# Recognition of an acidic surface on glycine dehydrogenase by an antibody Fv

The target was glycine dehydrogenase from Enterobacterales, in a sequence that may represent a single domain.

Target sequence: MNNSAVQKPVSDAEIDALAEQVKKQIDQLFAAEAIHANAVQQQMLASHVRAMALRSLTGEPLPEVEAELFEDISPESMRLAQQVVDLFGNLPREETWLLSVHFEVAKSN

Starting Fv: VH: QVQLVQSGAEVKKPGASVKVSCKASGYTFQAAKMNWVRQAPGQGLEWMGWISPITGKTDYAQKVQGRVTMTADTSTSTAYMDLRSLRSDDTAVYYCARRDYLQPGTPFAVWGQGTTVTVSS VL: DIVMTQTPLSLSVTPGQPASISCKSSQSLNEGSRFIPLYWYLQKPGQPPQLLIYEASNRASGVPDRFSGSGSGTDFTLKISRVEAEDVGIYYCMQSRKRPYTFGQGTKVEIK

Modelled complex:
Amino acid sequence: MNNSAVQKPVSDAEIDALAEQVKKQIDQLFAAEAIHANAVQQQMLASHVRAMALRSLTGEPLPEVEAELFEDISPESMRLAQQVVDLFGNLPREETWLLSVHFEVAKSN
Amino acid sequence: QVQLVQSGAEVKKPGASVKVSCKASGYTFQAAKMNWVRQAPGQGLEWMGWISPITGKTDYAQKVQGRVTMTADTSTSTAYMDLRSLRSDDTAVYYCARRDYLQPGTPFAVWGQGTTVTVSS
Amino acid sequence: DIVMTQTPLSLSVTPGQPASISCKSSQSLNEGSRFIPLYWYLQKPGQPPQLLIYEASNRASGVPDRFSGSGSGTDFTLKISRVEAEDVGIYYCMQSRKRPYTFGQGTKVEIK
């Protein structure tokens, strides 16, 4: 018998459920930190969180990113982003860098 | 349909200043650094610096440090490069180029059309 | 500053023949990291530069597969397997390892 495993497809419903759960946590975090994202920023953030949920559930890797690009992002946005990335339990540190941009943009409102 | 549209050509005398604008559309303006790159006639490309619209931070190439100010207006999605104390060797085409935080693998994938600045007495 | 040195500075190619451009950096661009901040741009006559190759070897969207990039450390190469008339222009390598970001001098490619 061949030992090759058939990959189990992840449903859109599973991805959406995880994304919604994490987005709710972000909303609570934003409220606690007095961060007020506008409608466009909320839409982009929701889309990004869904992409994170997809990567978490499927194991699809994040493309390589260069740390130098994110050197100017505030320590606060990095810290808040790390808290959210940690909710997934299996995402690499580079996810924190990308998510922190969404938080930094929202903070500047 | 990301676009960077720059202001028109300028003719200046030595000692004057020039302010070039770069209006962005088709992406979240704050989610990218705006870089400035110039090209003297018949010469190569020279990076001048960047402005981050969300952090307000800048970094300038040493050659123009002290003469350049880069700014961004998020309400109009427009970046500006102000070069002072112009010399004839500042004659160049000035480009804005985007470095998107959220597309980190492809720096300078989008450029403005360029602004010709001529410095002559 | 990291100096980027391109060779040759000018290249005249018969249509359909290959072309190869070398770019050397004064310092290693990836020092044990798998990330290689080396990029290739084409500036066609009268146009701004356009991205061809990112991270040394990956073609940007819409770039034909006759373009390929390779290299690591300090030595990088852009190859065009069969040069076409639309490939005329000046090719630049660029590094983003350290600010200031620096470009090679450019390689002008012409059709003879």
């Amino acid at each position: 018998m061949n030992n090759s495993a058939v990959q189990k497809p992840v449903s859109d419903a599973e991805i959406d459920a995880l994304a919604e759960q994490v987005k709710k946590q972000i909303d609570q975090l934003f409220a606690a930190e007095a961060i007020h994202a506008n409608a466009v920023q909320q839409q982009m953030l929701a889309s990004h969180v869904r992409a994170m949920a997809l990567r978490s559930l499927t194991g699809e890797p994040l493309p390589e990113v260069e740390a130098e690009l994110f050197e100017d992002i505030s320590p606060e946005s990095m810290r808040l982003a790390q808290q959210v990335v940690d909710l997934f339990g299996n995402l690499p540190r580079e996810e924190t860098w990308l998510l922190s941009v969404h938080f930094e943009v929202a903070k500047s409102n | 349909q990301v676009q960077l549209v720059q202001s028109g050509a300028e003719v200046k005398k030595p000692g004057a200043s020039v302010k070039v604008s770069c209006k962005a559309s088709g992406y979240t303006f704050q989610a990218a650094k705006m870089n400035w790159v110039r090209q003297a006639p018949g010469q190569g490309l020279e990076w001048m610096g960047w402005i981050s619209p969300i952090t307000g931070k800048t970094d300038y190439a040493q050659k123009v440090q002290g003469r350049v100010t880069m700014t961004a207006d998020t309400s109009t999605s427009t970046a500006y490069m102000d070069l002072r104390s112009l010399r004839s060797d500042d004659t160049a085409v000035y480009y804005c180029a985007r470095r998107d935080y959220l597309q980190p693998g492809t720096p300078f994938a989008v450029w403005g059309q360029g602004t010709t600045v001529t410095v002559s007495s | 500053d990291i100096v980027m040195t391109q060779t040759p500075l000018s290249l005249s190619v018969t249509p359909g023949q290959p072309a190869s451009i070398s770019c050397k950096s004064s310092q290693s661009l990836n020092e044990g990291s798998r990330f290689i901040p080396l990029y290739w741009y084409l500036q066609k006559p009268g146009q701004p530069p356009q991205l061809l190759i990112y991270e040394a070897s990956n073609r940007a969207s819409g770039v034909p597969d006759r373009f390929s990039g390779s290299g690591s450390g300090t030595d990088f190469t852009l190859k065009i397997s069969r040069v076409e008339a639309e490939d005329v222009g000046i090719y630049y390598c660029m590094q983003s390892r350290k600010r200031p970001y620096t470009f090679g001098q450019g390689t002008k490619v012409e059709i003879k």

The site centered on the stretch from Pro63 to Ile73, where acidic Glu64, Glu66, Glu68, Glu71 and Asp72 lay among hydrophobic residues. Helices bearing Val40 to Met44 and Leu98 to Ser108 completed it.

Antibody residues carry the prefix H: (heavy chain) or L: (light chain), and target residues carry none. Numbering is sequential along each chain. Each candidate was derived from the best design so far, called the template. None of these antibodies was made or assayed; all structures and binding effects are predictions.

## 1. Heavy-chain positions 99 and 101

The first candidate changed H:arginine 99 to threonine and H:tyrosine 101 to arginine in CDR-H3. H:Arg99 had formed salt bridges with Glu66 and Glu68 and rested on Leu69. H:Tyr101 had hydrogen-bonded to Asp72 while lying against Leu69, Phe70, Ile73 and Val101.

The pair was predicted to diminish binding. H:Arg101 paired with Asp72 but missed Ile73 and Val101, H:Thr99 reached neither glutamate, and H:Lys33 lost its own bridge to Asp72. Relocating the positive charge apparently cost more than it recovered.

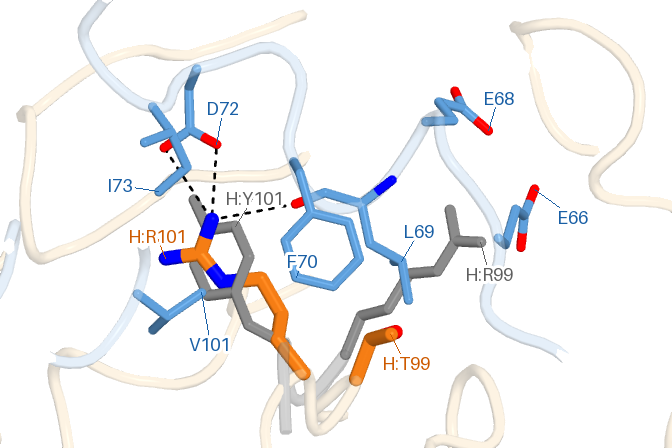
H:Tyrosine 101 to arginine and H:arginine 99 to threonine, with old side chains gray, new ones orange, and target residues including Glu66, Glu68 and Asp72 blue. In every panel, a dashed line is a polar contact in that particular model; the text follows the consensus of the predictions, so the two can differ.

## 2. Heavy-chain 100 and light-chain 97

H:Aspartate 100 to lysine was combined with L:arginine 97 to serine. The original residues had only grazed Leu69 and Glu66, respectively.

A large predicted loss followed, and the Fv could not be placed reliably on the target. Such faint contacts did not explain the result.

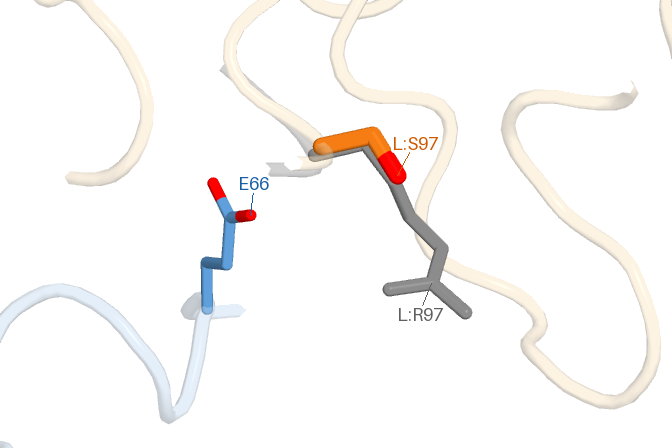
L:Arginine 97 to serine near Glu66, overlaid on the template's pose.

## 3. Heavy-chain position 105

The mutation of H:glycine 105 to arginine added a side chain at a CDR-H3 position with no persistent target contact.

The calculation favored it, and this candidate became the template. H:Arg105 lay against Pro63, suggesting a benefit from added contact surface; no salt bridge appeared.

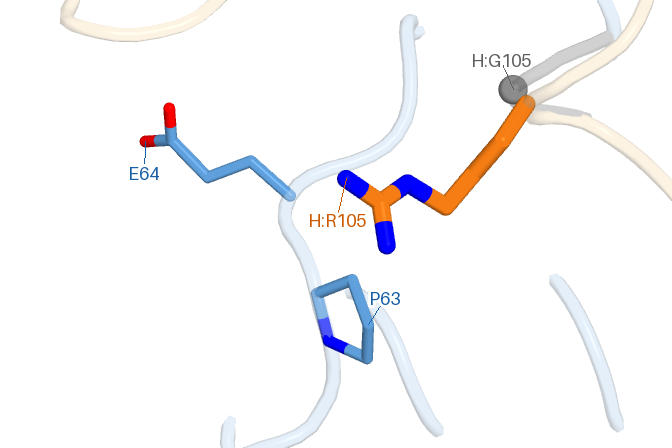
H:Glycine 105 to arginine beside Pro63 and Glu64.

## 4. Heavy-chain positions 52, 54, 55 and 99

This candidate changed H:serine 52 to threonine, H:isoleucine 54 to leucine and H:threonine 55 to asparagine in CDR-H2, plus H:arginine 99 to leucine. The original hydroxyls had bonded to Asp72, the isoleucine had covered Glu104 and Val105, and the arginine had paired with Glu68.

The set was strongly disfavored by the calculation, and no dependable binding geometry emerged. Disturbing the partners of Asp72 and Glu68 together was a plausible cause, though no single mutation could be blamed.

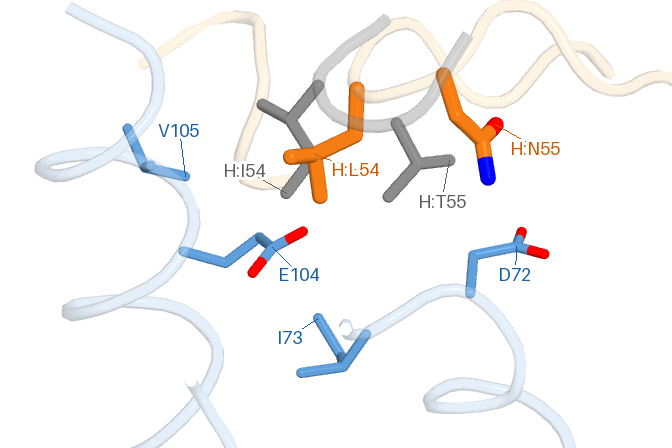
H:Isoleucine 54 to leucine and H:threonine 55 to asparagine with Asp72, Ile73, Glu104 and Val105.

## 5. Heavy-chain 55 and 101, light-chain 96 and 101

The mutations were H:threonine 55 to valine, H:tyrosine 101 to asparagine, L:serine 96 to methionine and L:tyrosine 101 to phenylalanine. The heavy-chain residues had hydrogen-bonded to Asp72 and L:Tyr101 to Glu68, while L:Ser96 had brushed Glu66 and Glu68.

Predicted binding diminished sharply. Those hydrogen bonds vanished, the new light-chain residues made no lasting contact, and H:Asn101 retained only Leu69 and Val101. The target's carboxylates probably needed the hydroxyl donors that had been removed.

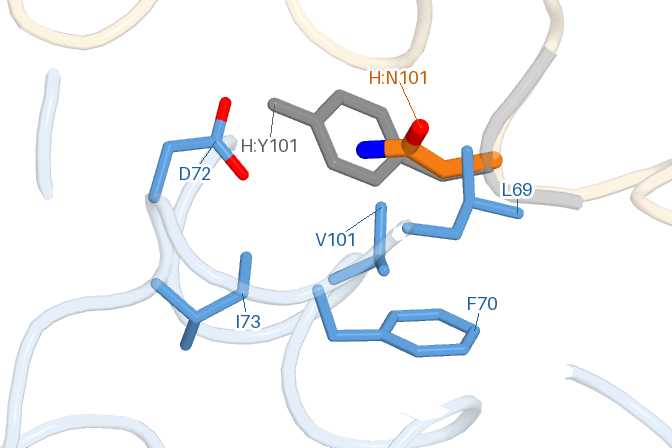
H:Tyrosine 101 to asparagine among Leu69, Phe70, Asp72, Ile73 and Val101.

## 6. Heavy-chain 33 and light-chain 35

H:Lysine 33 to histidine in CDR-H1 accompanied L:phenylalanine 35 to aspartate in CDR-L1. The lysine had bridged to Asp72 and bonded to the Leu69 backbone; the phenylalanine had lain across Glu64 and Glu66.

The result was a predicted loss. H:His33 offered Asp72 a hydrogen bond in place of the salt bridge, and L:Asp35, despite bonding to the Glu64 backbone, brought like charges together. Either change could have worsened the electrostatic match.

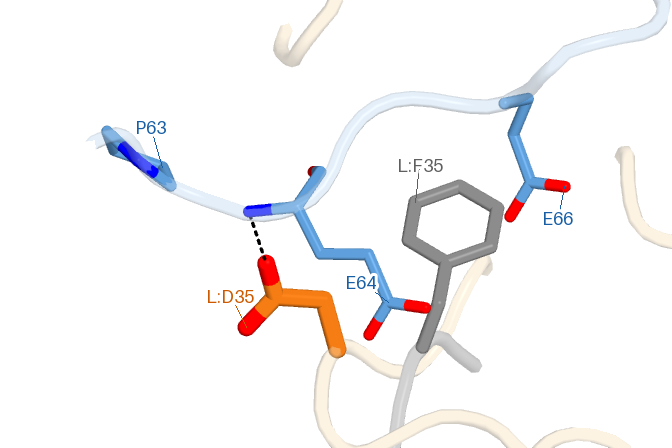
L:Phenylalanine 35 to aspartate near Pro63, Glu64 and Glu66.

## 7. Heavy-chain positions 31 and 56

H:Alanine 31 to valine and H:glycine 56 to aspartate altered CDR-H1 and CDR-H2 residues that had not consistently touched the target.

Together they were predicted to boost binding, and both entered the template. H:Val31 lightly met Met44 and Val105, H:Asp56 stayed clear of the target, and neighboring H:Thr55 gained contact with Ile73. A subtle improvement in fit was possible, but its source was not isolated.

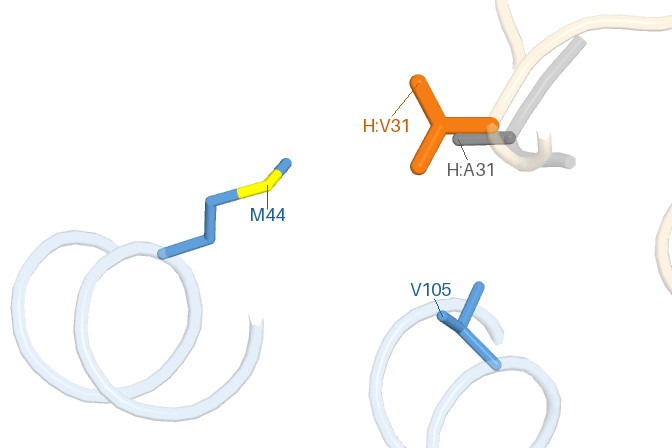
H:Alanine 31 to valine with Met44 and Val105.

## 8. Light-chain position 96

L:Serine 96 to threonine added a methyl group to a CDR-L3 residue in glancing contact with Glu68.

Predicted binding was essentially unchanged, so the template kept serine. L:Thr96 hydrogen-bonded to Glu66, as serine had in the starting design, suggesting that either small hydroxyl side chain could serve.

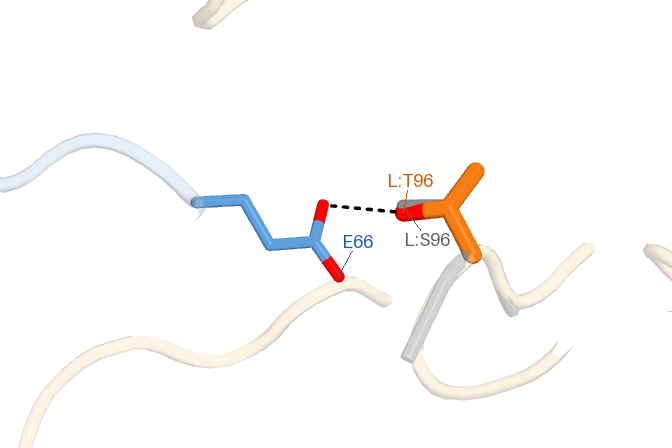
L:Serine 96 to threonine beside Glu66.

## 9. Heavy-chain positions 30, 50, 55 and 99

This candidate changed H:glutamine 30 to leucine, H:tryptophan 50 to tyrosine, H:threonine 55 to histidine and H:arginine 99 to tyrosine. H:Gln30 had contacted Val105 and Ser108, H:Trp50 and H:Thr55 had engaged Asp72, and H:Arg99 had bridged to Glu68.

The calculation heavily disfavored the combination. Glu68 lost that bridge and its hydrogen bond from L:Tyr101. H:Tyr50 no longer reached Asp72, and H:His55 bonded to Glu104 and the Asp72 backbone. Poorer pairing of the Glu68 and Asp72 carboxylates likely contributed.

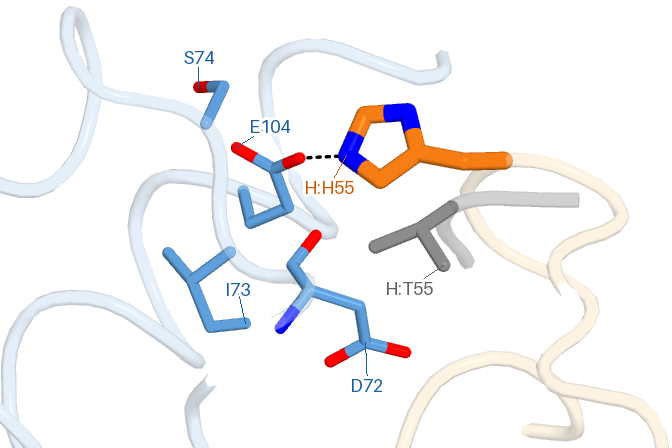
H:Threonine 55 to histidine near Asp72, Ile73, Ser74 and Glu104.

## 10. Heavy-chain 102 and light-chain 99

H:Leucine 102 to tryptophan was paired with L:arginine 99 to lysine. The leucine had rested on Val101 and His102, and the arginine had bridged to Glu68 and Glu71.

These mutations were predicted to diminish binding. Yet L:Lys99 preserved the bridges, and H:Trp102 added contacts with Met44 and the Leu98 backbone. Crowding by the larger ring, or a new approach of H:Asp59 to the like-charged Glu71, may have outweighed those additions.

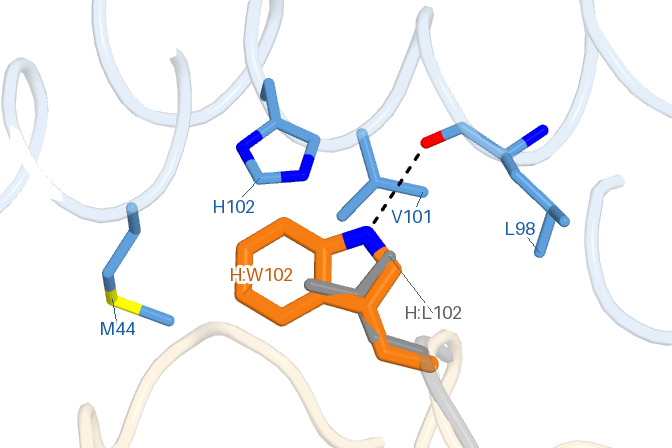
H:Leucine 102 to tryptophan among Met44, Leu98, Val101 and His102.

## 11. Light-chain position 97

L:Arginine 97 to lysine kept the charge of a CDR-L3 residue that, in this template, formed a salt bridge with Glu66.

The calculation was indifferent, and arginine stayed. L:Lys97 only skimmed Glu66, implying that this bridge contributed little.

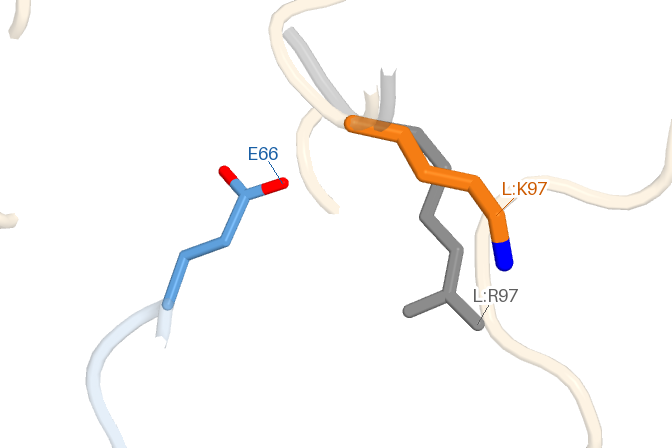
L:Arginine 97 to lysine beside Glu66.

## 12. Heavy-chain 104 and light-chain 34

H:Proline 104 to alanine came with L:arginine 34 to leucine. The proline had sat against Val65, while the arginine had formed an ion pair with Glu64.

This candidate showed a predicted loss. H:Ala104 still met Val65, but L:Leu34 scarcely reached Glu64. The missing ion pair, a more flexible CDR-H3, or both could have been responsible.

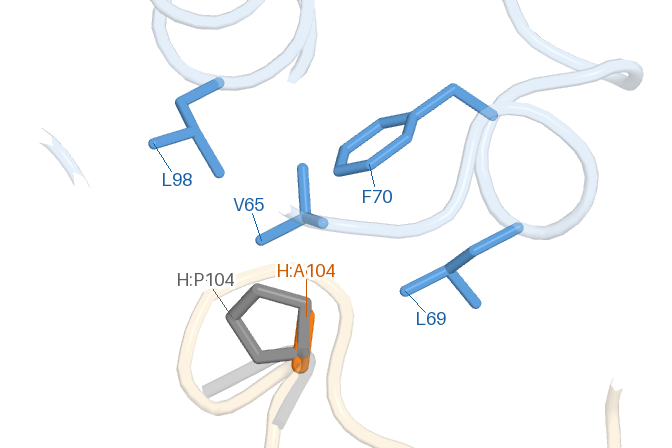
H:Proline 104 to alanine with Val65, Leu69, Phe70 and Leu98.

## 13. Heavy-chain 30 and 57, light-chain 35 and 56

The mutations were H:glutamine 30 to leucine, H:lysine 57 to serine, L:phenylalanine 35 to leucine and L:alanine 56 to valine. H:Gln30 had touched Val105 and bonded to Ser108, H:Lys57 had bonded to the Asp72 backbone, and L:Phe35 had covered Glu64 and Glu66. L:Ala56 had no regular partner.

A predicted gain made this candidate the template. H:Ser57 hydrogen-bonded to the Asp72 side chain, while L:Leu35 added contact with Val65 and bonded through its backbone to Glu64. H:Leu30 kept Val105 but gave up Ser108, and L:Val56 remained out of contact. A closer fit to the acidic stretch seemed likely, although the credit belonged to the whole set.

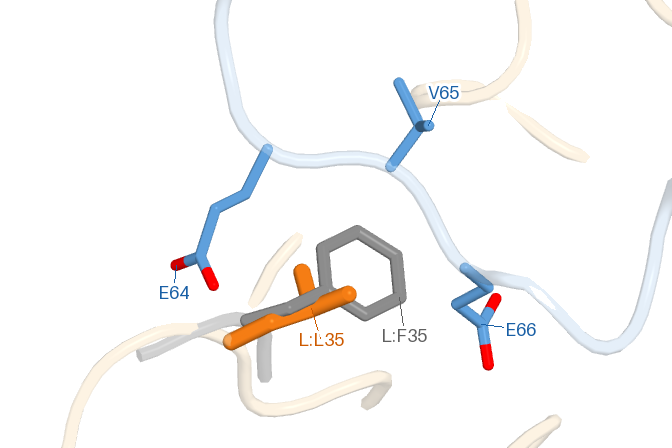
L:Phenylalanine 35 to leucine alongside Glu64, Val65 and Glu66.

## 14. Heavy-chain positions 52 and 99

H:Serine 52 to methionine was combined with H:arginine 99 to glutamate. The serine had hydrogen-bonded to Asp72, and the arginine had paired with Glu66 and Glu68.

The predicted loss was large, and the complex had no trustworthy arrangement. The new glutamate was presumably repelled by the target's acids, while methionine could not replace the serine's hydroxyl.

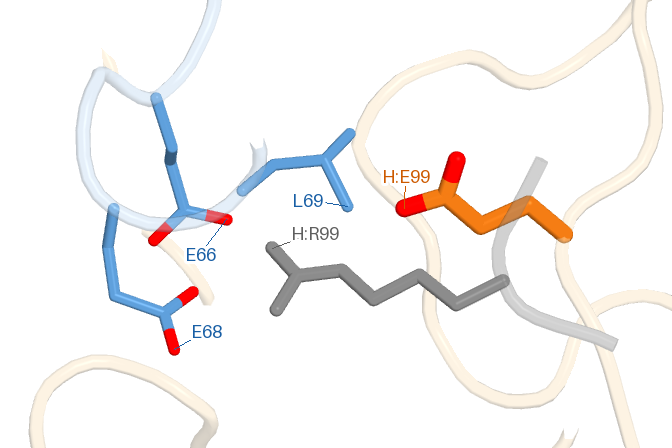
H:Arginine 99 to glutamate near Glu66, Glu68 and Leu69, overlaid on the template's pose.

## 15. Heavy-chain position 27

H:Tyrosine 27 to tryptophan enlarged a CDR-H1 ring that had lain against Val40, Gln41 and Met44 and hydrogen-bonded to His102.

Predicted binding held about level, and the template retained tyrosine. H:Trp27 kept only Val40 and Met44, while L:Tyr39 gained a hydrogen bond to Glu66. Either ring appeared adequate for this helical patch.

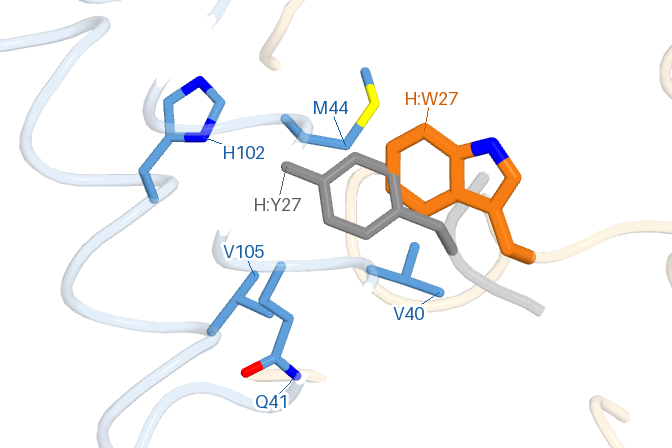
H:Tyrosine 27 to tryptophan with Val40, Gln41, Met44 and His102.

## 16. Heavy-chain 27, 99 and 101, light-chain 99

This candidate changed H:tyrosine 27 to leucine, H:arginine 99 to phenylalanine, H:tyrosine 101 to arginine and L:arginine 99 to histidine. Between them, the original arginines had bridged to Glu66, Glu68 and Glu71. The tyrosines had covered the patches around Met44 and Phe70, respectively.

The set was predicted to diminish binding greatly. Those bridges disappeared, H:Leu27 held only Val40, and H:Arg101 paired with Asp72 without covering Phe70 or Ile73. As in candidate 1, a new ion pair apparently failed to offset the lost bridges and aromatic packing.

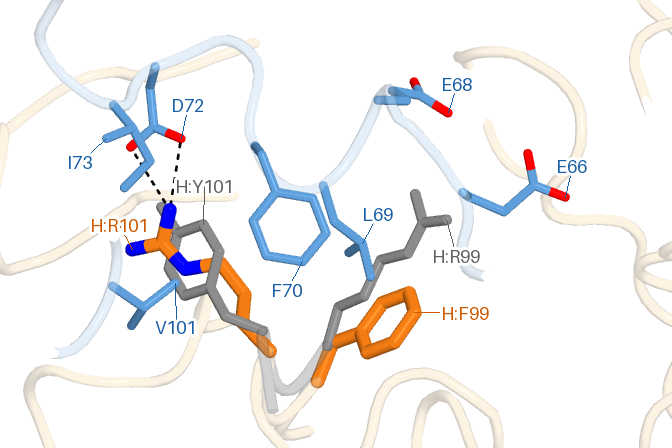
H:Tyrosine 101 to arginine and H:arginine 99 to phenylalanine near Glu66, Glu68, Leu69, Phe70 and Asp72.

## 17. Heavy-chain position 100

H:Aspartate 100 to lysine was now made alone, at a CDR-H3 residue in marginal contact with Leu69.

The calculation strongly disfavored it and found no reliable placement. This mutation alone could therefore have accounted for the loss in candidate 2. Target contacts offered no explanation, but the aspartate may have supported the shape of CDR-H3.

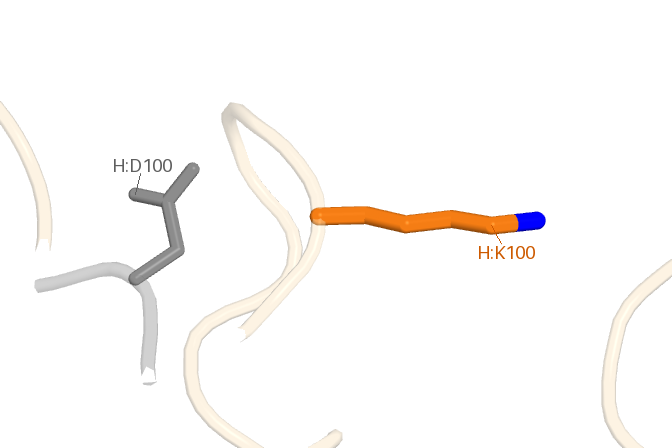
H:Aspartate 100 to lysine, overlaid on the template's pose.

## The resulting design

Candidate 13 was the best overall, combining its own mutations with those of candidates 3 and 7. It showed a large predicted gain over the starting Fv, and its interface was modelled with confidence.

Final Fv: VH: QVQLVQSGAEVKKPGASVKVSCKASGYTFLVAKMNWVRQAPGQGLEWMGWISPITDSTDYAQKVQGRVTMTADTSTSTAYMDLRSLRSDDTAVYYCARRDYLQPRTPFAVWGQGTTVTVSS VL: DIVMTQTPLSLSVTPGQPASISCKSSQSLNEGSRLIPLYWYLQKPGQPPQLLIYEVSNRASGVPDRFSGSGSGTDFTLKISRVEAEDVGIYYCMQSRKRPYTFGQGTKVEIK

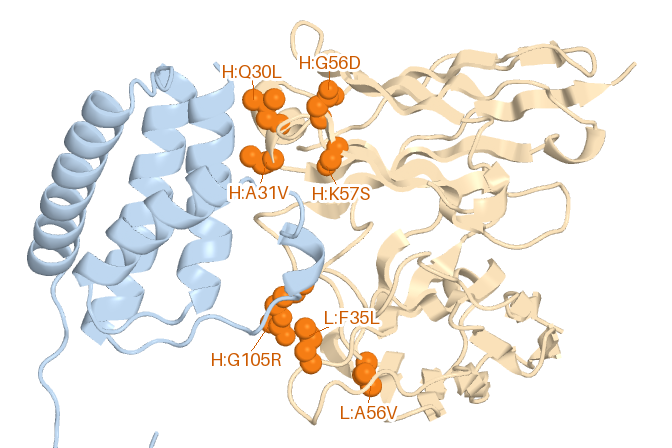
The final complex, with the target pale blue, the Fv pale orange, and side chains that differ from the start as orange spheres.

## What the target asked of a binder

The predictions favored positive charges and hydrogen-bond donors facing the acidic stretch. Asp72 was surrounded by H:Lys33 and the hydroxyls of H:Ser52, H:Thr55, H:Ser57 and H:Tyr101. Glu66, Glu68 and Glu71 were met by H:Arg99 and L:Arg99, supported by hydroxyls from L:Ser96 and L:Tyr101.

Around this polar core, the favored designs placed aromatic rings at H:Tyr101 and H:Tyr27, and aliphatic H:Leu30, H:Ile54 and H:Leu102 against the helix bearing Val101 and Val105. H:Pro104, L:Leu35 and the long side chain of H:Arg105 covered the edge from Pro63 to Glu66.

The clearest substitution to avoid was lysine in place of H:Asp100, despite that residue's slight contact with the target. Every candidate replacing H:Arg99, H:Tyr101 or H:Thr55 was also disfavored, although always with other mutations present. The predictions likewise ran against combinations that set new acids against the target's glutamates or stripped donors from Asp72 and Glu68.